Side-chain replacements in a nanobody directed at a DNA-packaging protein

A leucine near the end of a target helix lay where the binder's framework met its third hypervariable loop (CDR3). The target was a DNA-packaging protein from Oscillospiraceae, possibly one domain of it, and the binder was a 124-residue nanobody. All structures and binding changes were computed, and none was measured in the laboratory.

Target sequence: MLTVQDLRAYLRLTSDKLDQEIQDTMDAAKLDLASAGMNDVDNALVDMAIKLYARWKFNYADKADQYRRDYQELKAALALVYPQGEEDQNV

Starting nanobody sequence: DVQLVESGGGLVHPGGSLRLSCAASGRTSSIAARGWFRQAPGKDREFVAAILVSFGIPYYADSVQGRFTISRDNDKNSVYLQMNSLKPEDTAVYYCAATTLYQDGDEYTSRRYWGRGTQVTVSS

In silico complex, binder last:
């Protein structure tokens, strides 16, 4: 399970001074993923999505736009694996 | 606006192998993920495998982990499912699937596309 300490390291922060903001960001990512069908899912791809969300929100390396797109792409891909009962077929 | 065509299904003995192919056409640059699902008679469609296009990361259902391998050929807009050590319970219609990601201003939307399916039968 992904922790605040894991995200701190992933964001290359060496102190715990932003841990509350990291926790709030992780909670927000989990809620957004849950709305897309990834409720209470514990796997590495969901963890990667949360990491990308955090890098987006913290503007890691001044590349927030890139991490936002990566997050949205991963979220769309995971919706293939964890459908919410919706099916959208186009010919 | 994405079309998917599966091929490579057939009849095989238990322990055998098959390779499924799925060619994509249309707005393929919008594809975020490609995957495979299957549906056995009387059962719900179930996830088999996916590959996340931008990340190159494969993901597998537990029932096929270690036996099936998903791969892609971007030049041919195709994904493949190598199925090894096949069992009778793998018998199903296999569907290729894709999700697209579209950006309209500050909003992202996605859509899911399905192929027509290819029959895989594993029987003695």
């Amino acid at each position: 399970m992904l922790t605040v300490q894991d995200l701190r390291a992933y964001l290359r922060l060496t102190s715990d001074k932003l841990d509350q903001e990291i926790q709030d960001t992780m909670d927000a990512a989990k809620l957004d993923l849950a709305s897309a069908g990834m409720n209470d899912v514990d796997n590495a791809l969901v963890d990667m999505a949360i990491k990308l969300y955090a890098r987006w929100k913290f503007n890691y390396a001044d590349k927030a736009d890139q991490y936002r797109r990566d997050y949205q792409e991963l979220k769309a891909a995971l919706a293939l694996v964890y459908p919410q009962g919706e099916e959208d077929q186009n010919v | 606006d994405v079309q998917l065509v599966e091929s490579g299904g057939g009849l095989v003995h238990p322990g055998g192998s098959l390779r499924l192919s799925c060619a994509a056409s249309g707005r393929t640059s919008s594809i975020a993920a490609r995957g495979w699902f299957r549906q056995a008679p009387g059962k719900d469609r179930e996830f088999v495998a996916a590959i996340l296009v931008s990340f190159g990361i494969p993901y597998y259902a537990d029932s096929v982990q270690g036996r099936f391998t998903i791969s892609r050929d971007n030049d041919k807009n195709s994904v493949y499912l190598q199925m090894n050590s096949l069992k009778p319970e793998d018998t199903a219609v296999y569907y290729c699937a894709a999700t697209t990601l579209y950006q309209d201003g500050d909003e992202y939307t996605s859509r899911r596309y399905w192929g027509r399916g290819t029959q895989v039968t594993v029987s003695s």

Residues were numbered sequentially along each chain, not by an antibody scheme. The leucine, target L80, met binder F37, T99 and R112, while CDR2 covered the target's L45, L74 and V81. Each variant was made from, and compared with, the best design so far, termed the baseline.

1. Assuming the binder acquired G35R+L101F, the complex was predicted to be far less stable. Binder G35, in CDR1, had grazed target L80, and L101, in CDR3, had rested on target Q72 and E73. No reliable pose emerged, so crowding by either larger side chain remained only a possible explanation.

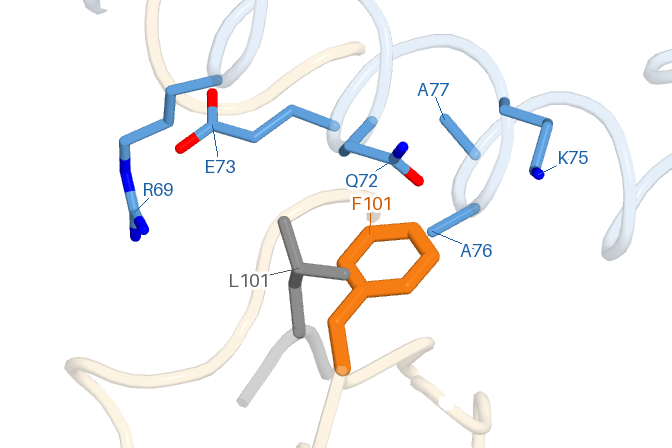
L101F, overlaid on the earlier design's pose, near target Q72, E73 and A76, with the old side chain gray, the new one orange and target residues blue. Each close-up shows one of several predicted models, with close polar atoms joined by dashes; the description keeps to bonds found in a majority of the models.

2. The A32V+T109S form was predicted to grip the target more tightly, and became the baseline. In CDR1, A32 had only brushed target E73, A76 and A77, whereas valine packed against them, plausibly filling space over the small alanines. Position 109 made no lasting contact either way. Binder Y108 gained target R69, and T99 shifted its packing from target L80 to A76.

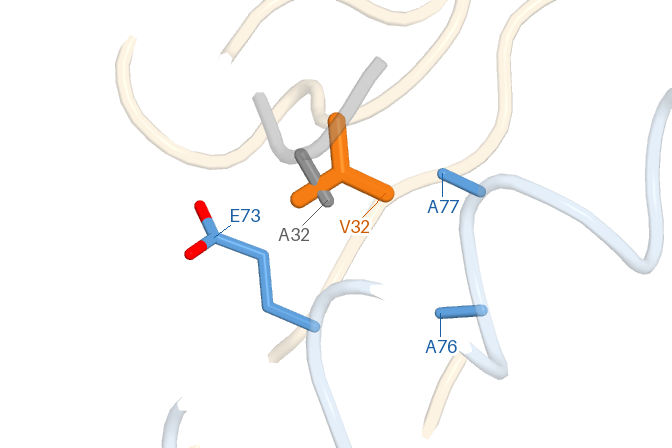
A32V with target E73, A76 and A77.

3. The V32Y+S54N+Y113I variant, set against the baseline, was a far weaker binder in the model and could not be placed with confidence. Tyrosine may have been too large for the space V32 occupied, but the CDR2 hydrogen bond from S54 to target E73 was also at stake. Binder Y113 had made no persistent contact.

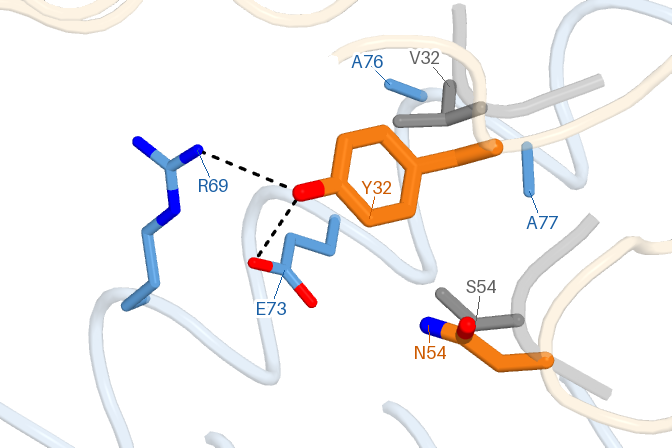
V32Y and S54N with target R69, E73, A76 and A77.

4. With G35S+F55Y, the computed complex was far less stable, and its arrangement was uncertain. Binder G35 had lain at the edge of target L80, and F55, in CDR2, against target L74. Each replacement added a hydroxyl-bearing group near a nonpolar surface, and this variant could not distinguish their effects.

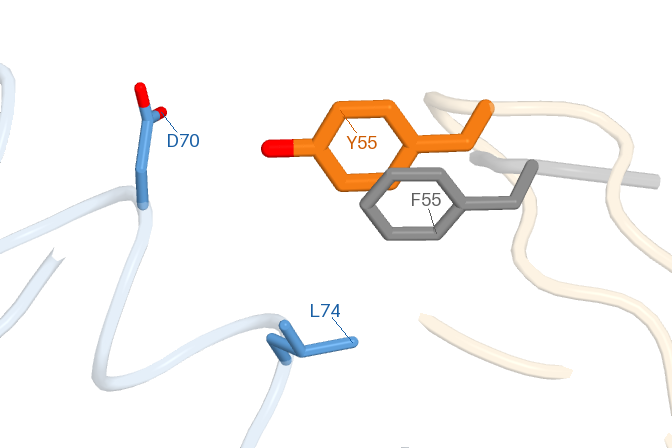
F55Y with target D70 and L74.

5. The Y59T+T99N form was expected to hold the target more tightly, and both replacements were carried forward. In CDR2, T59 kept the packing on target V81 but lost tyrosine's contact with L45 and hydrogen bond to N43. In CDR3, where threonine had packed on target A76, N99 hydrogen-bonded to that residue's backbone and packed on L80. Binder F55 also gained target L45. These gains presumably outweighed the losses.

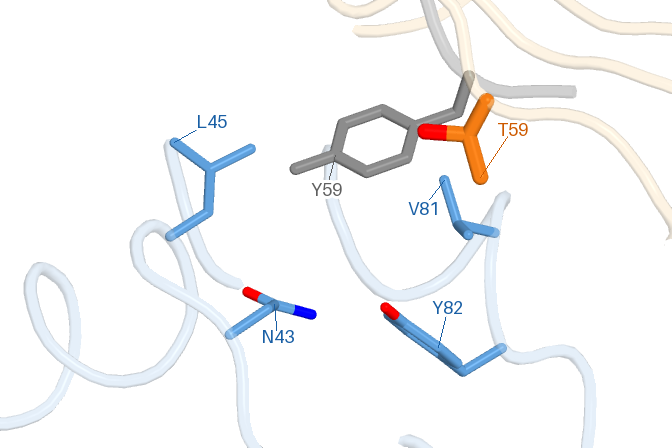
Y59T with target N43, L45, V81 and Y82.

6. Compared with the baseline, V32A+N99E was a weaker predicted binder. A32 retained target E73 and A77 but lost A76. E99 packed on target A76 and L80 without the backbone hydrogen bond, consistent with a carboxylate being unable to donate to a carbonyl oxygen. Binder F37 also lost target P83, and F55 lost target L45.

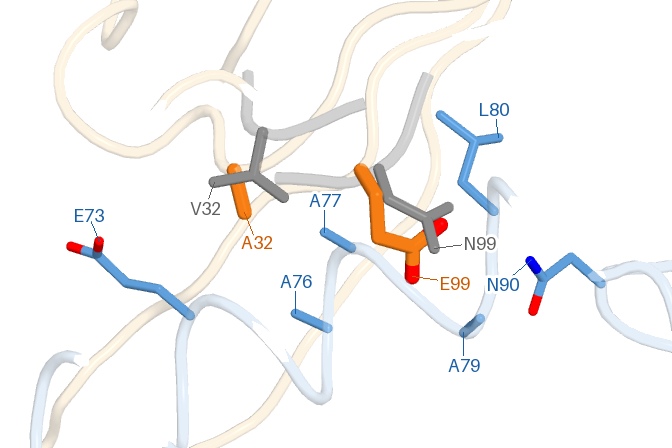
V32A and N99E with target E73, A76, A77 and L80.

7. Given V32Y+L101T+Y108K, the complex was expected to be far less stable, and no dependable pose was found. Besides enlarging position 32, the variant altered CDR3 residues that had covered target Q72, E73 and A76 (L101) and R68, R69 and Q72 (Y108). Threonine offered less nonpolar surface, and lysine may have been repelled by the arginines, but no single cause was isolated.

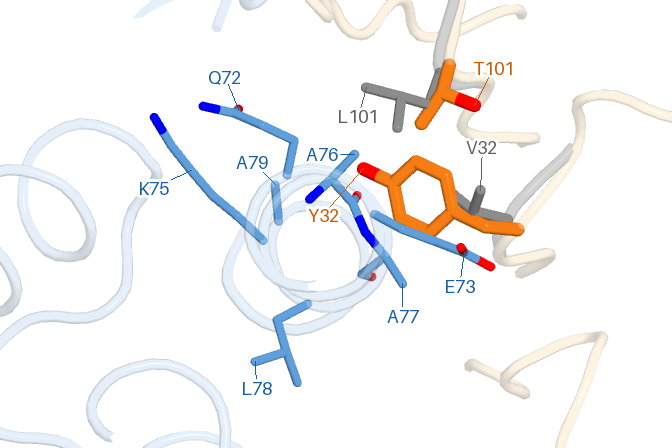
V32Y and L101T, overlaid on the earlier design's pose, near target Q72, E73, A76 and A77.

8. The Y108S+S109Y+R111S form gripped the target about as tightly in the model, leaving the baseline unchanged. S108 gave up the ring's packing and merely grazed target Q72, while Y109 and S111 had no stable partners. The loop appeared to compensate: binder Q103 packed on target R69 and bonded to its backbone, and G105 took over from D106 in bonding to target R68.

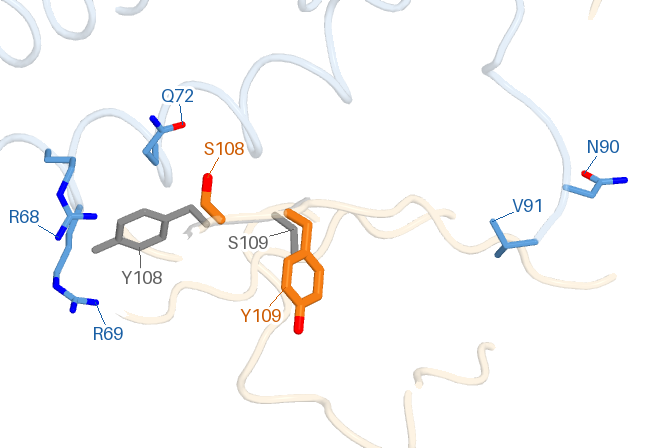
Y108S and S109Y with target R68, R69, Q72, N90 and V91.

9. R34P+R111I, set against the baseline, was predicted to be an equivalent binder and was not retained. In CDR1, position 34 skimmed target L80 as either residue, and I111 lost only a marginal contact with target Q89. Binder L52 gained target L45. Both arginines therefore seemed dispensable.

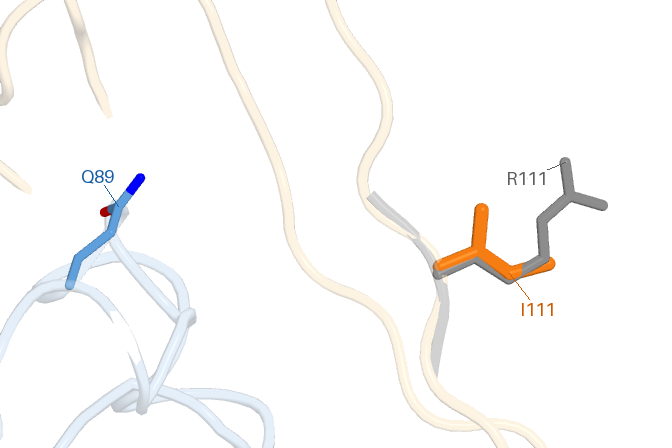
R111I with target Q89.

10. Assuming the binder acquired F55K+S110A, the modelled complex was about as stable as before, and the baseline stood. K55 abandoned the ring's packing on target L45 and L74, and binder S54 lost its bond to target E73. Position 110, in CDR3, remained peripheral. The contacts did not explain why these losses cost so little.

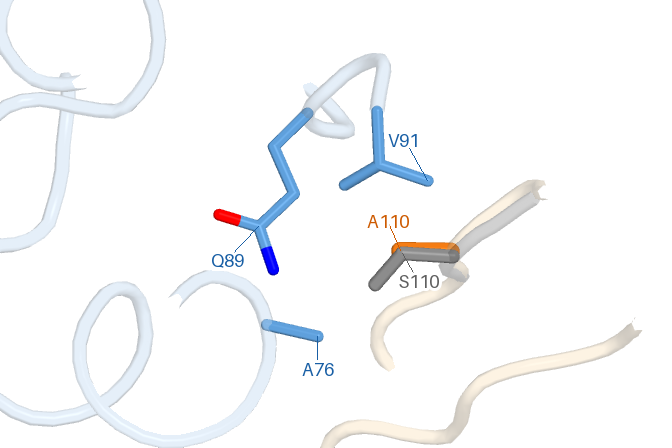
S110A with target A76, Q89 and V91.

11. The A97D+S110D form was computed to grip far less tightly. At the base of CDR3, A97 had hardly reached target L80, whereas D97 pressed against it; D110 still only skirted target A76. Burying a carboxylate against leucine was a likely penalty, although added negative charge near the target's acidic tail may also have mattered.

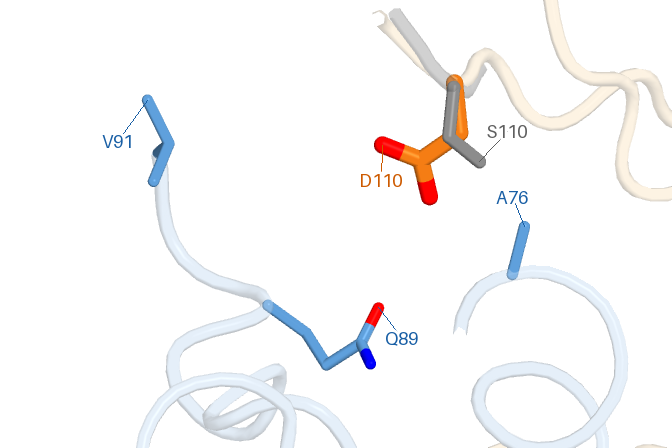
S110D with target A76, Q89 and V91.

12. The G35I+A97L variant was a far weaker predicted binder than the baseline, with no credible pose. Both small binder residues had lightly touched target L80. Their replacements were nonpolar, like the leucine, which suggested that the obstacle was a lack of room.

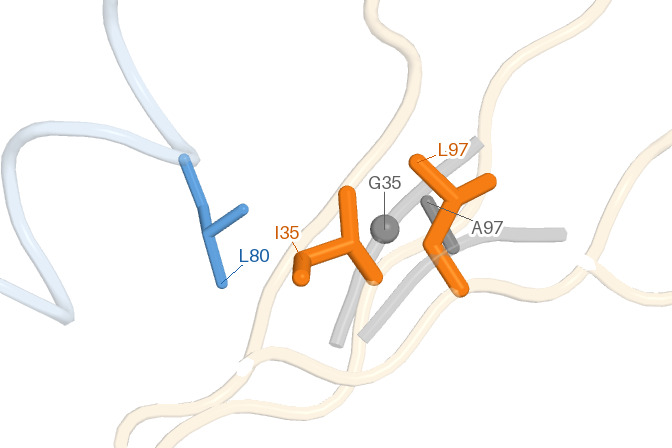
G35I and A97L with target L80.

13. With V32A+N99Q, the complex was predicted to be about as stable as before, so the baseline was kept. A32 packed only on target A77. Q99 packed on target A76 and hydrogen-bonded instead to the backbone of E87, while binder Y108 and S109 engaged the target's tail at V91 and N90. Since variant 6 also carried V32A, the comparison favored an amide over a carboxylate at position 99.

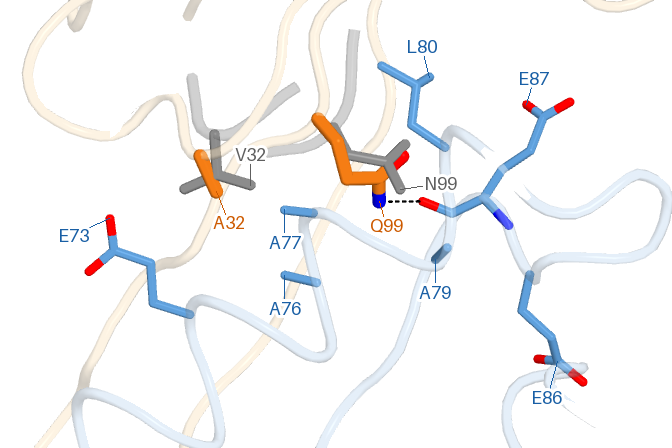
N99Q and V32A with target A76, A77, L80 and E87.

14. The G35S+S109G form was expected to hold the target far less tightly, and its placement was unresolved. Binder S109 had lacked a steady partner, and its position had tolerated threonine and tyrosine. Suspicion thus fell on losing G35 beside target L80, though glycine at 109 might also have loosened CDR3.

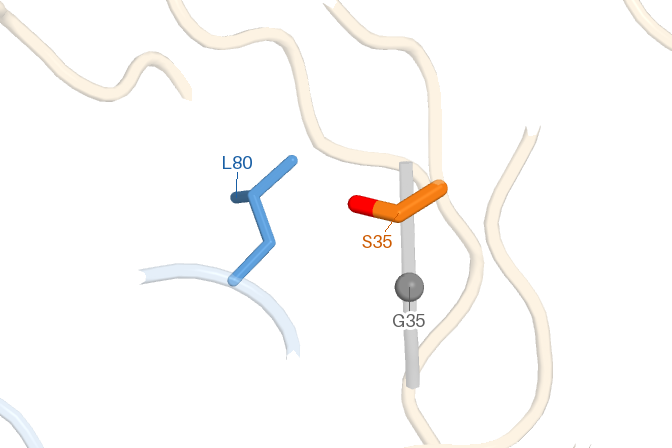
G35S with target L80.

15. Against the baseline, V32Y+S110L+R112M was a far weaker binder in the model, again without a trustworthy pose. In CDR3, R112 had packed on target L80 and bonded to the backbone of A79, a bond methionine's side chain could not supply. Binder S110 had been marginal. The recurring tyrosine at position 32 offered another explanation.

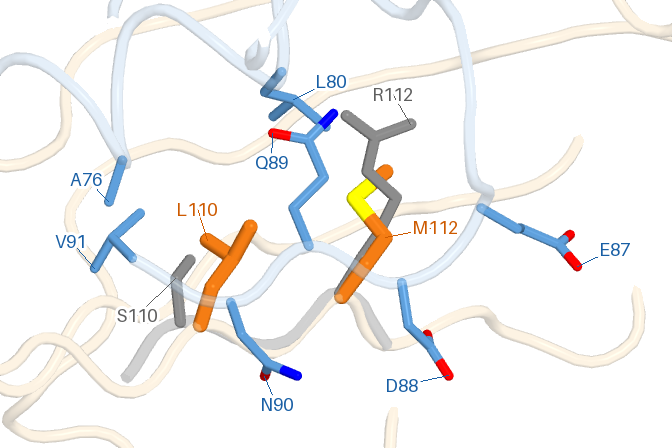
R112M and S110L, overlaid on the earlier design's pose, near target A76, L80 and Q89.

16. Assuming the binder acquired R34M+F55Y+T59Y, the complex was predicted to be far more stable, and this variant became the baseline. The restored Y59 hydrogen-bonded to and packed on target N43 while keeping V81. Y55 covered target L45 and L74 as phenylalanine had, and M34, like arginine, only grazed target L80. Position 59 showed the clearest contact gain but was not tested alone. The tolerance of Y55 pointed to G35S as the liability in variant 4.

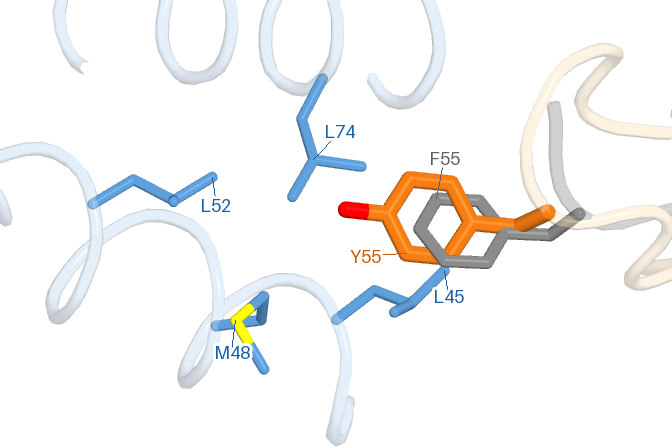
F55Y with target L45, M48, L52 and L74.

Variant 16 was the best design overall. It differed from the start by A32V+R34M+F55Y+T99N+T109S, had a confidently modelled interface, and was predicted to bind far more strongly.

Final nanobody sequence: DVQLVESGGGLVHPGGSLRLSCAASGRTSSIVAMGWFRQAPGKDREFVAAILVSYGIPYYADSVQGRFTISRDNDKNSVYLQMNSLKPEDTAVYYCAANTLYQDGDEYSSRRYWGRGTQVTVSS

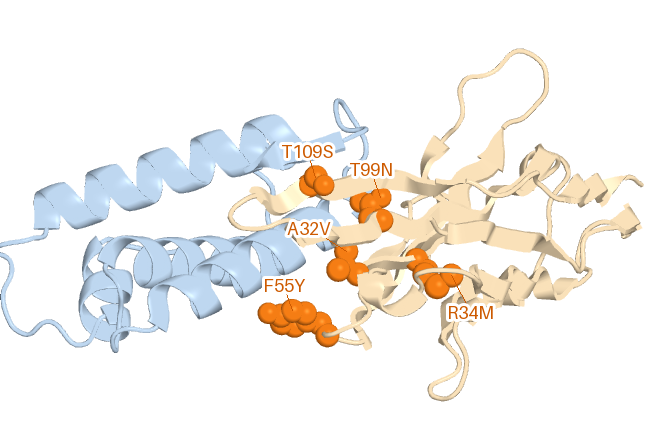
The final complex, with the target pale blue, the binder pale orange and side chains that differ from the start as orange spheres.

Although replacements were always tested in combination, the predictions favored a consistent pattern. Target L80 suited a nonpolar surround, including binder F37 and A50, with room preserved by G35 and A97. The helix face at target E73, A76 and A77 favored valine at binder position 32, with L101 alongside and S54 bonding to E73. The target backbone at A76 and A79 was served by hydrogen-bond donors, N99 and R112. The best design covered target L45, L74, V81 and N43 with aromatic residues at binder positions 47, 55 and 59, and target R68 and R69 with Y108, although the rings at 55 and 108 could be lost at little predicted cost. Binder positions 34, 109 and 111 were comparatively permissive. The predictions argued against any side chain at position 35, tyrosine at 32, bulk or charge at 97, and a carboxylate at 99.